# Substitutions at a nanobody interface with a CENP-V/GFA domain protein

The nanobody covers a surface of β-strands and adjoining loops on its target, a CENP-V/GFA domain-containing protein from Alphaproteobacteria. The strands present hydrophobic side chains and an accessible stretch of backbone, while the loops are largely acidic. All structures and binding outcomes here are computed predictions, not measurements.

Target sequence: MHIDGACQCGKITYDAEVDPQDVAICHCTDCQRLTGTAYRVTVSAQRSRFHITSGEPKLYVKTADNGRRRLQFFCSDCGSPIYTTGEDEDAEQVGIRLGTVNQRQEL

Starting nanobody: EVQLVESGGGLVQTGGSLRLSCTASGSTFRIARMGWYRQVPGTQYELVAGIYYEVLIKYEDSVKGRFTISRDNAKNTLYLQMNSLKPEDTGMYYCAGHTFRSFEKSWGQGTQVTVSS

Structure prediction before any mutation:
């Protein structure tokens, strides 16, 4: 399934290929604080199928309880979270923040 | 579609130093990850040192304290300062990286480093 998305201010845009069945929800207190909502919703894409089409997201490095680091990318102008991925070079997936996806009603 | 050009390889004696340079061009997106990789005979490519997103620096254990990676964003250039070189550092050194556009890596053509005993 092809998708595209943007941050609230439109500075950052992207496209991706996603599997609609790969939607994940996280209820942890870190996700609540990072998103300002009761839980976080993401859709997964392969790294090879994810492209920034304009703008440059800013990085926040978050250390999980197990000691692994997650790279969290957001718009520095409007604050919209865009995507997350692992720190490892060989990580294969990105987690796209569903709220920025134009096709979010189809997911 | 970023182009990477390496320079600074050569022949040096054990204990010597070399400085590798890698210049990036051909993309309107900034470089997100850049690193130095080496291929020694009979092995796969191994990450030697990397700068990821200007904040994460990684070194292979065998080069820690001897090699220093740095980046000049104004020149789109990555440097690897190699000190206290050993014969086991001999190999072909490649610059590789990608822009904020995509995770697809671009590779340079490589520069040979040879450390004699």
């Amino acid at each position: 399934m092809h998708i595209d998305g943007a941050c609230q201010c439109g500075k950052i845009t992207y496209d991706a290929e996603v599997d609609p069945q790969d939607v994940a929800i996280c209820h942890c207190t870190d996700c609540q604080r990072l998103t300002g909502t009761a839980y976080r919703v993401t859709v997964s894409a392969q790294r090879s199928r994810f492209h920034i089409t304009s703008g440059e997201p800013k990085l926040y490095v978050k250390t999980a309880d197990n000691g692994r680091r997650r790279l969290q990318f957001f718009c520095s102008d409007c604050g919209s979270p865009i995507y997350t991925t692992g720190e490892d070079e060989d990580a294969e997936q990105v987690g796209i923040r569903l709220g920025t996806v134009n096709q979010r009603q189809e997911l | 579609e970023v182009q990477l050009v390496e320079s600074g390889g050569g022949l040096v004696q054990t204990g010597g130093s070399l400085r590798l340079s890698c210049t990036a061009s051909g993309s309107t997106f900034r470089i997100a990850r850049m690193g130095w990789y080496r291929q020694v005979p009979g092995t796969q490519y191994e990450l030697v040192a990397g700068i990821y997103y200007e904040v994460l620096i990684k070194y292979e254990d065998s080069v820690k304290g001897r090699f220093t990676i740095s980046r000049d964003n104004a020149k789109n250039t990555l440097y690897l300062q190699m000190n206290s070189l050993k014969p086991e550092d001999t190999g072909m050194y490649y610059c590789a990286g990608h822009t904020f556009r995509s995770f697809e890596k671009s590779w340079g053509q490589g520069t040979q480093v040879t450390v004699s005993s």

Numbering is sequential along each chain rather than by an antibody scheme. Target residues are labelled as such, and all others belong to the binder. Each mutant is built on, and compared with, the best design so far, initially the starting nanobody.

## Mutant 1

F100Y with E104T ranks about level with the starting design, which is retained. In CDR3, either aromatic ring at position 100 rests against target E56, so the added hydroxyl brings no evident advantage. Position 104 makes no lasting contact as glutamate or threonine.

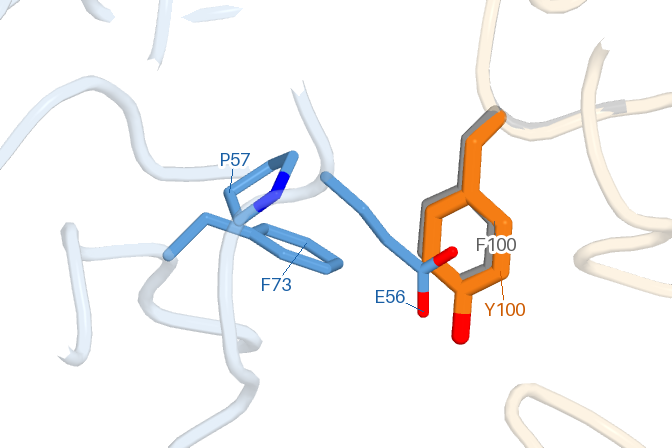
F100Y is shown near target E56, P57 and F73, with the old side chain gray, the new one orange and target residues blue. Here and below, any dashes link polar atoms that lie close in one sampled model; the text follows the consensus of the predictions, so the two can differ.

## Mutant 2

R30Y, V55I, R101F and F103E are predicted to weaken binding greatly, and no reliable pose emerges. R30 in CDR1 originally forms a salt bridge with target E56, which tyrosine cannot reproduce. F103 in CDR3 lies against target R47, Y83, T85 and V94, a partly nonpolar patch that may accommodate glutamate poorly despite its arginine.

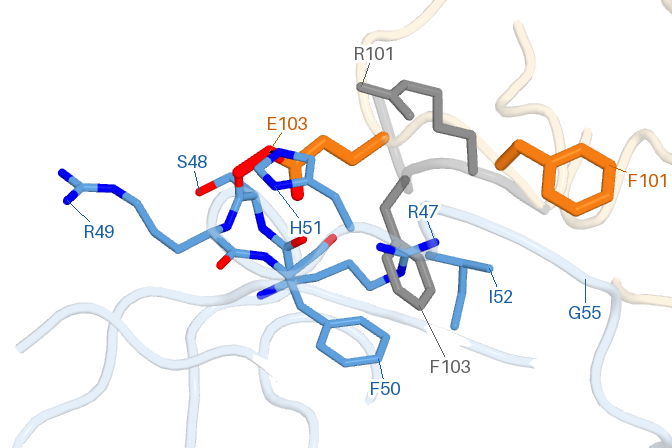
R101F and F103E appear with target R47, F50, H51 and I52.

## Mutant 3

With F29N and F103Y, the design ranks far lower and its placement is uncertain. Asparagine removes the CDR1 ring that covers target I52 and T53, while tyrosine adds a hydroxyl to the ring beside target Y83 and V94. Lost packing, a poorly accommodated polar group or both could be responsible.

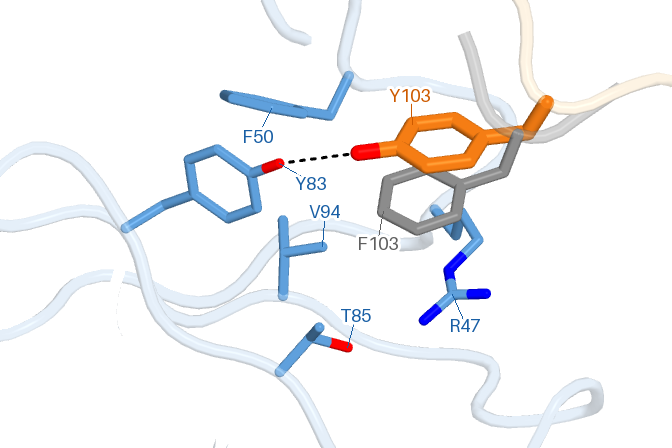
F103Y is drawn among target R47, F50, Y83, T85 and V94.

## Mutant 4

The combination of Y52F, Y53T, L56V and F103M strongly underperforms in silico, with no dependable pose. In CDR2, Y52F deletes the hydroxyl that hydrogen-bonds to target E89, and threonine is probably too short to replace Y53 on the hydrophobic patch of target L59, L71 and F73. Position 103 also loses its ring, so no single cause stands out.

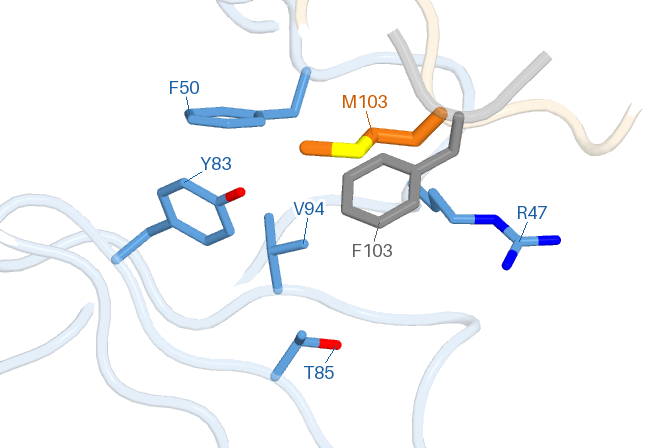
F103M is shown beside target R47, Y83, T85 and V94.

## Mutant 5

Y52L and K105Y make the nanobody much less likely to bind, by the model. Both original residues engage target E89, Y52 through a hydrogen bond and K105, in CDR3, through a salt bridge. The mutant cannot be placed reliably, but leucine lacks the hydroxyl and tyrosine the charge, which may leave this carboxylate poorly complemented.

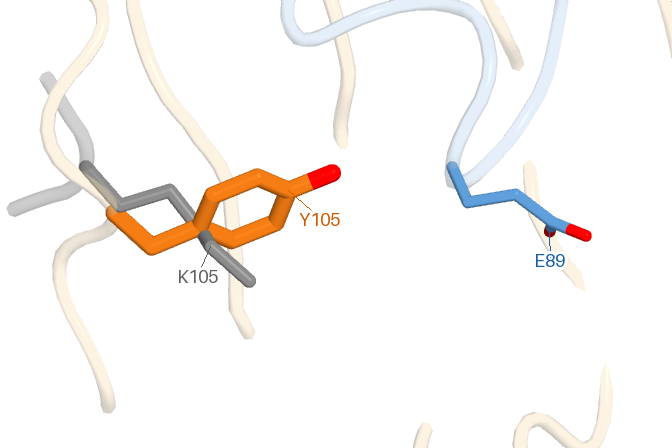
K105Y is drawn with target E89.

## Mutant 6

Together, I31P, Y52L, H98R and K105Y are predicted to diminish binding sharply. The pose is unresolved, and the same groups facing target E89 are removed as in mutant 5. I31 and H98 have no persistent target contact, and proline and arginine at these positions provide no rescue.

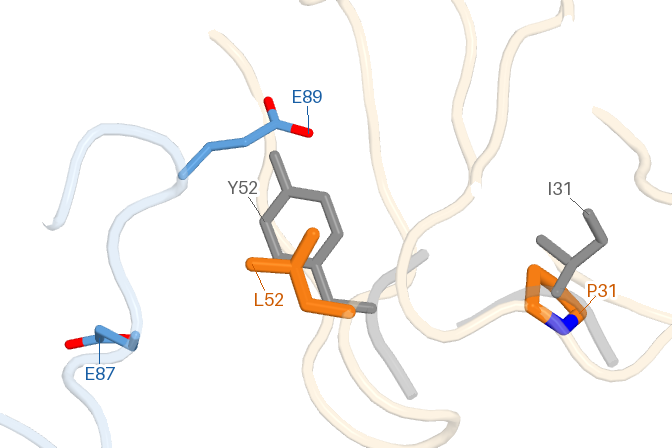
Y52L and I31P appear with target E87 and E89.

## Mutant 7

Y52R plus R101N ranks far lower and gives no trustworthy pose. Arginine might seem suited to target E89, but its reach and geometry differ from those of tyrosine. R101, in CDR3, pairs with target I52 through a backbone hydrogen bond that asparagine could also form, so the contacts do not clearly explain the decline.

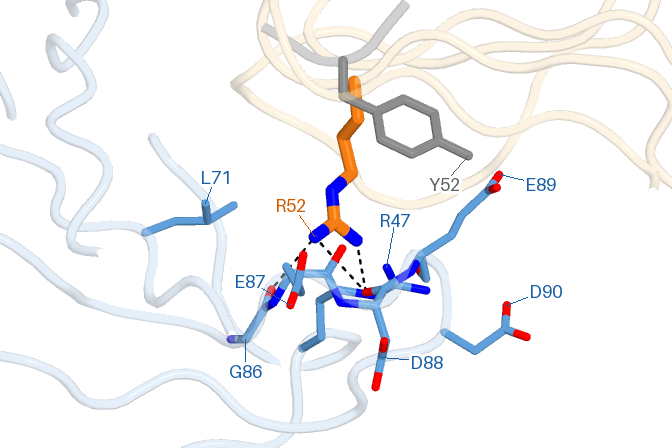
Y52R is shown near target E87, D88 and E89.

## Mutant 8

Y52N, K58M, F100V and R101L are predicted to weaken binding markedly, leaving the orientation in doubt. Methionine cannot maintain the salt bridge from K58, in CDR2, to target E87. Asparagine may fall short of target E89, and valine offers target E56 less surface than a ring does.

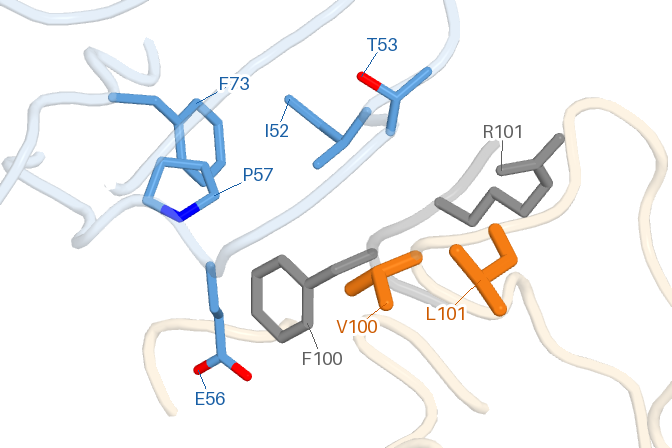
F100V and R101L are laid onto the earlier design's pose beside target I52, T53 and E56.

## Mutant 9

The mutant carrying R30S, L56K, R101H and F103M underperforms in silico by a wide margin. Serine gives up the salt bridge to target E56, and position 103 loses its flat aromatic face. L56 only grazes target V61, R69 and L71, where lysine could meet charge repulsion, although no credible pose is available to confirm this.

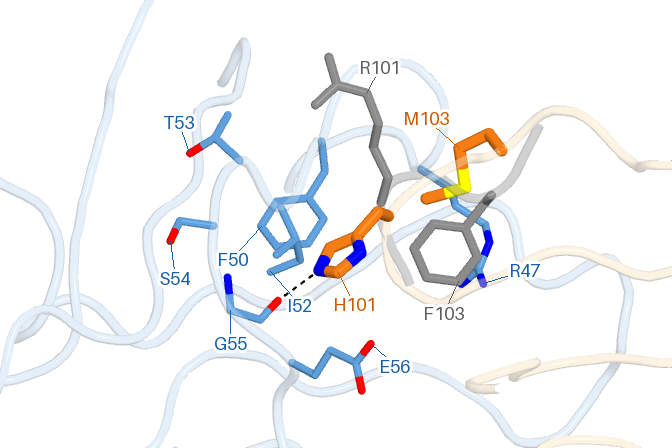
R101H and F103M are drawn with target R47, F50 and I52.

## Mutant 10

With Y53V, F100R, R101E and K105V, binding is far less likely by the model, and the complex is poorly defined. The rings facing target L59, L71, F73 and E56 disappear, along with the charge paired with target E89. Any attraction between the new arginine and target E56 appears insufficient to compensate.

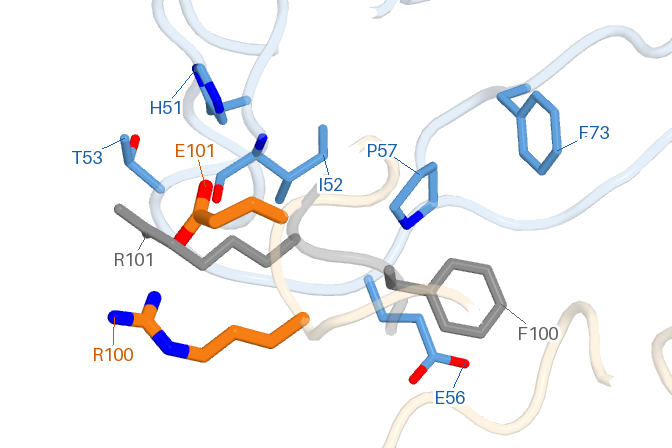
F100R and R101E are overlaid on the earlier design's pose near target I52, E56 and P57.

## Mutant 11

Y52L, F100Y, S102T and E104P together rank much lower, without a settled pose. Leucine cannot hydrogen-bond to target E89, and threonine adds a branch where S102 meets target H51. Although E104 has no stable contact, proline there could distort CDR3 immediately beside F103.

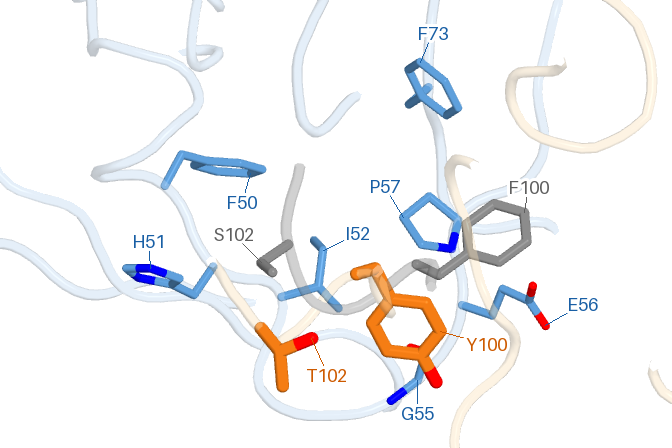
F100Y and S102T appear with target H51, I52 and E56.

## Mutant 12

Y52L with F100Y leaves predicted binding essentially unchanged, and the starting nanobody remains the best design so far. L52 loses the hydrogen bond to target E89 and merely brushes target E87, while Y100 stays against target E56. Elsewhere, F29 loses contact with target I52, but R33 settles against target E89, L56 meets target R69, and K58 forms a salt bridge with target D88, perhaps in compensation.

The Y52 hydrogen bond thus seems dispensable. This implicates S102T, E104P or both in mutant 11 and, less directly, K105Y in mutant 5.

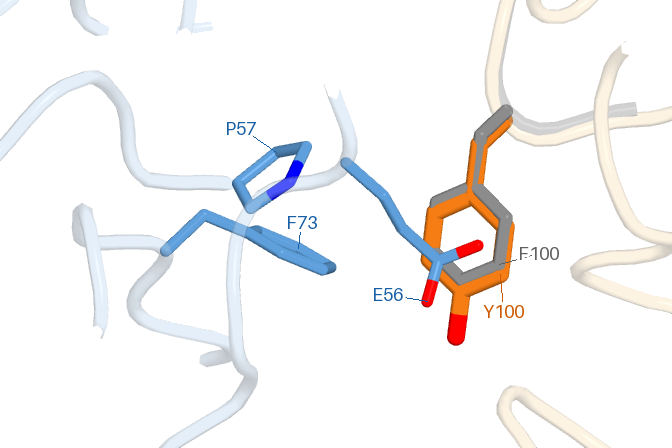
F100Y is shown alongside target E56, P57 and F73.

## Mutant 13

F29L, R30K, R33K and F100L are predicted to diminish binding severely, and no clear binding mode remains. Charge and hydrophobic character are conserved, but shape is not. The leucines replace rings lying on target I52, T53 and E56, and the lysines replace arginines that engage target E56 and the backbone of target E87. Chemical similarity appears insufficient at one or more of these positions.

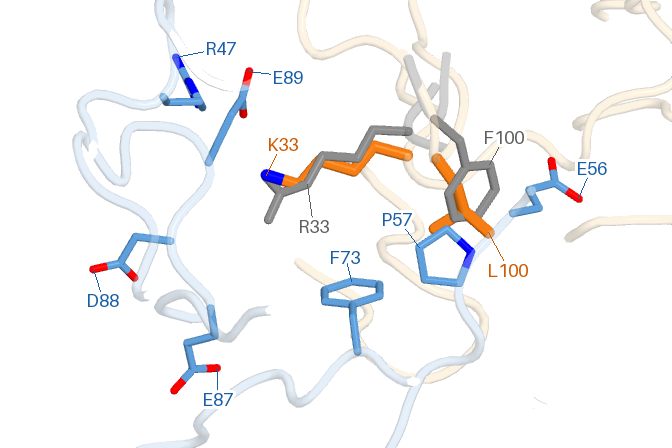
F100L and R33K are drawn with target R47, E56, E87 and E89.

## Mutant 14

F29W, E54D, F100Y and R101A are predicted to boost binding, and all are carried forward as the best design so far. The larger W29 ring covers target I52 and T53 and extends to target S54. A101 keeps the backbone hydrogen bond to target I52, showing that this pairing needs no arginine. Y100 still lies against target E56, and position 54 makes no steady contact before or after. Broader packing by tryptophan is a plausible cause, but its effect is not isolated.

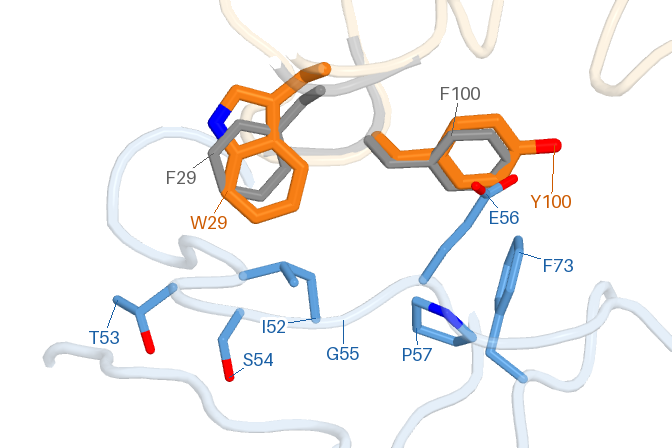
F29W and F100Y appear beside target I52, T53, S54 and E56.

## Mutant 15

With Y52Q and H98S added, the design outperforms mutant 14 in silico and becomes the best design so far. Q52 trades the tyrosine's hydrogen bond to target E89 for one to the backbone of target E87, and lies against target E89. Its flexible amide may fit this loop better. S98, like the histidine, has no steady contact, though it could act indirectly.

Nearby, framework L47 takes over from Y37 in packing against target E89, and L56 meets target R69. R33 loses its hydrogen bond to target E87 but also moves clear of target R47, possibly relieving repulsion.

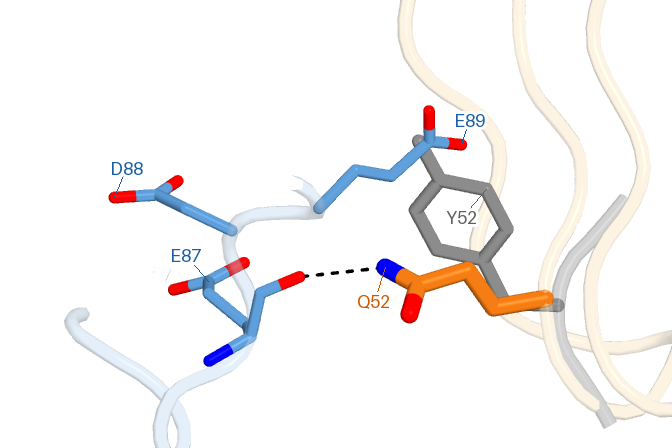
Y52Q is shown with target E87, D88 and E89.

## Mutant 16

W29F, Y100F, A101R and K105Y rank far lower than mutant 15 and are not kept. F29 touches target T53 but no longer target I52 or S54. F100 remains on target E56, and R101 keeps the backbone pairing with target I52, even adding a hydrogen bond there. K105 only skims target E89 in the parent, yet Y105 has no stable contact at all. Y37 and L47 also lose their interactions with target E89, and Q52 its hydrogen bond to target E87. Reduced strand coverage and a loosened hold on the acidic loop may both contribute.

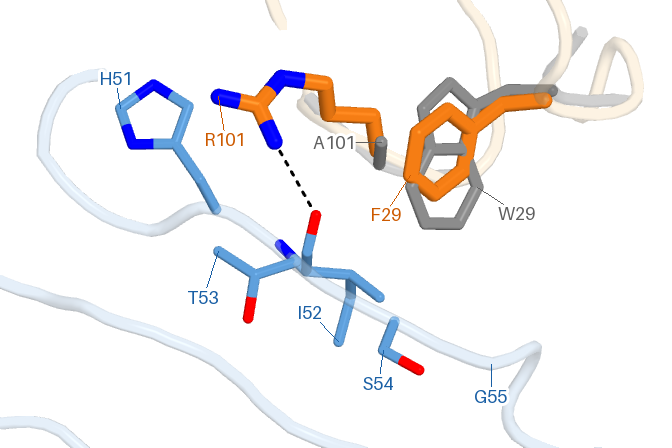
W29F and A101R are drawn with target I52, T53 and S54.

## Final design

Mutant 15 is the best overall, carrying F29W, Y52Q, E54D, H98S, F100Y and R101A. It ranks far higher than the starting nanobody, although confidence in its predicted interface is only moderate.

Final sequence: EVQLVESGGGLVQTGGSLRLSCTASGSTWRIARMGWYRQVPGTQYELVAGIQYDVLIKYEDSVKGRFTISRDNAKNTLYLQMNSLKPEDTGMYYCAGSTYASFEKSWGQGTQVTVSS

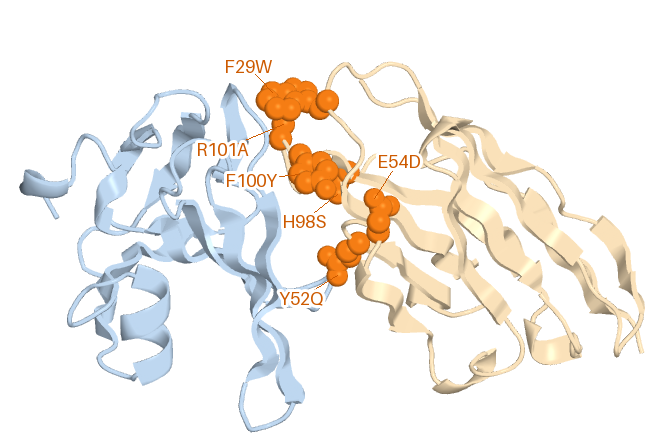
The final complex shows the target in pale blue and the binder in pale orange, with side chains that differ from the start as orange spheres.

## What the predictions favor

The predictions favor aromatic coverage of the strands and their margins: W29 on target I52, T53 and S54; Y53 on target L59, L71 and F73; F103 on target R47 and V94; and tyrosine or phenylalanine at position 100 against target E56. L56 adds packing on target R69 and L71. Position 101 pairs with target I52 through its backbone, for which alanine suffices.

At the acidic loops, the favored partners are mainly basic or polar: R30 for target E56, K58 for target D88, Q52 for the backbone of target E87, and framework Y37, supported by L47, for target E89.

The predictions argue against smaller side chains at the aromatic positions, tyrosine at 105, and S102T combined with E104P. Every mutant that replaces F103 or R30 also ranks far lower. Because these substitutions always occur alongside others, their individual costs remain inferred.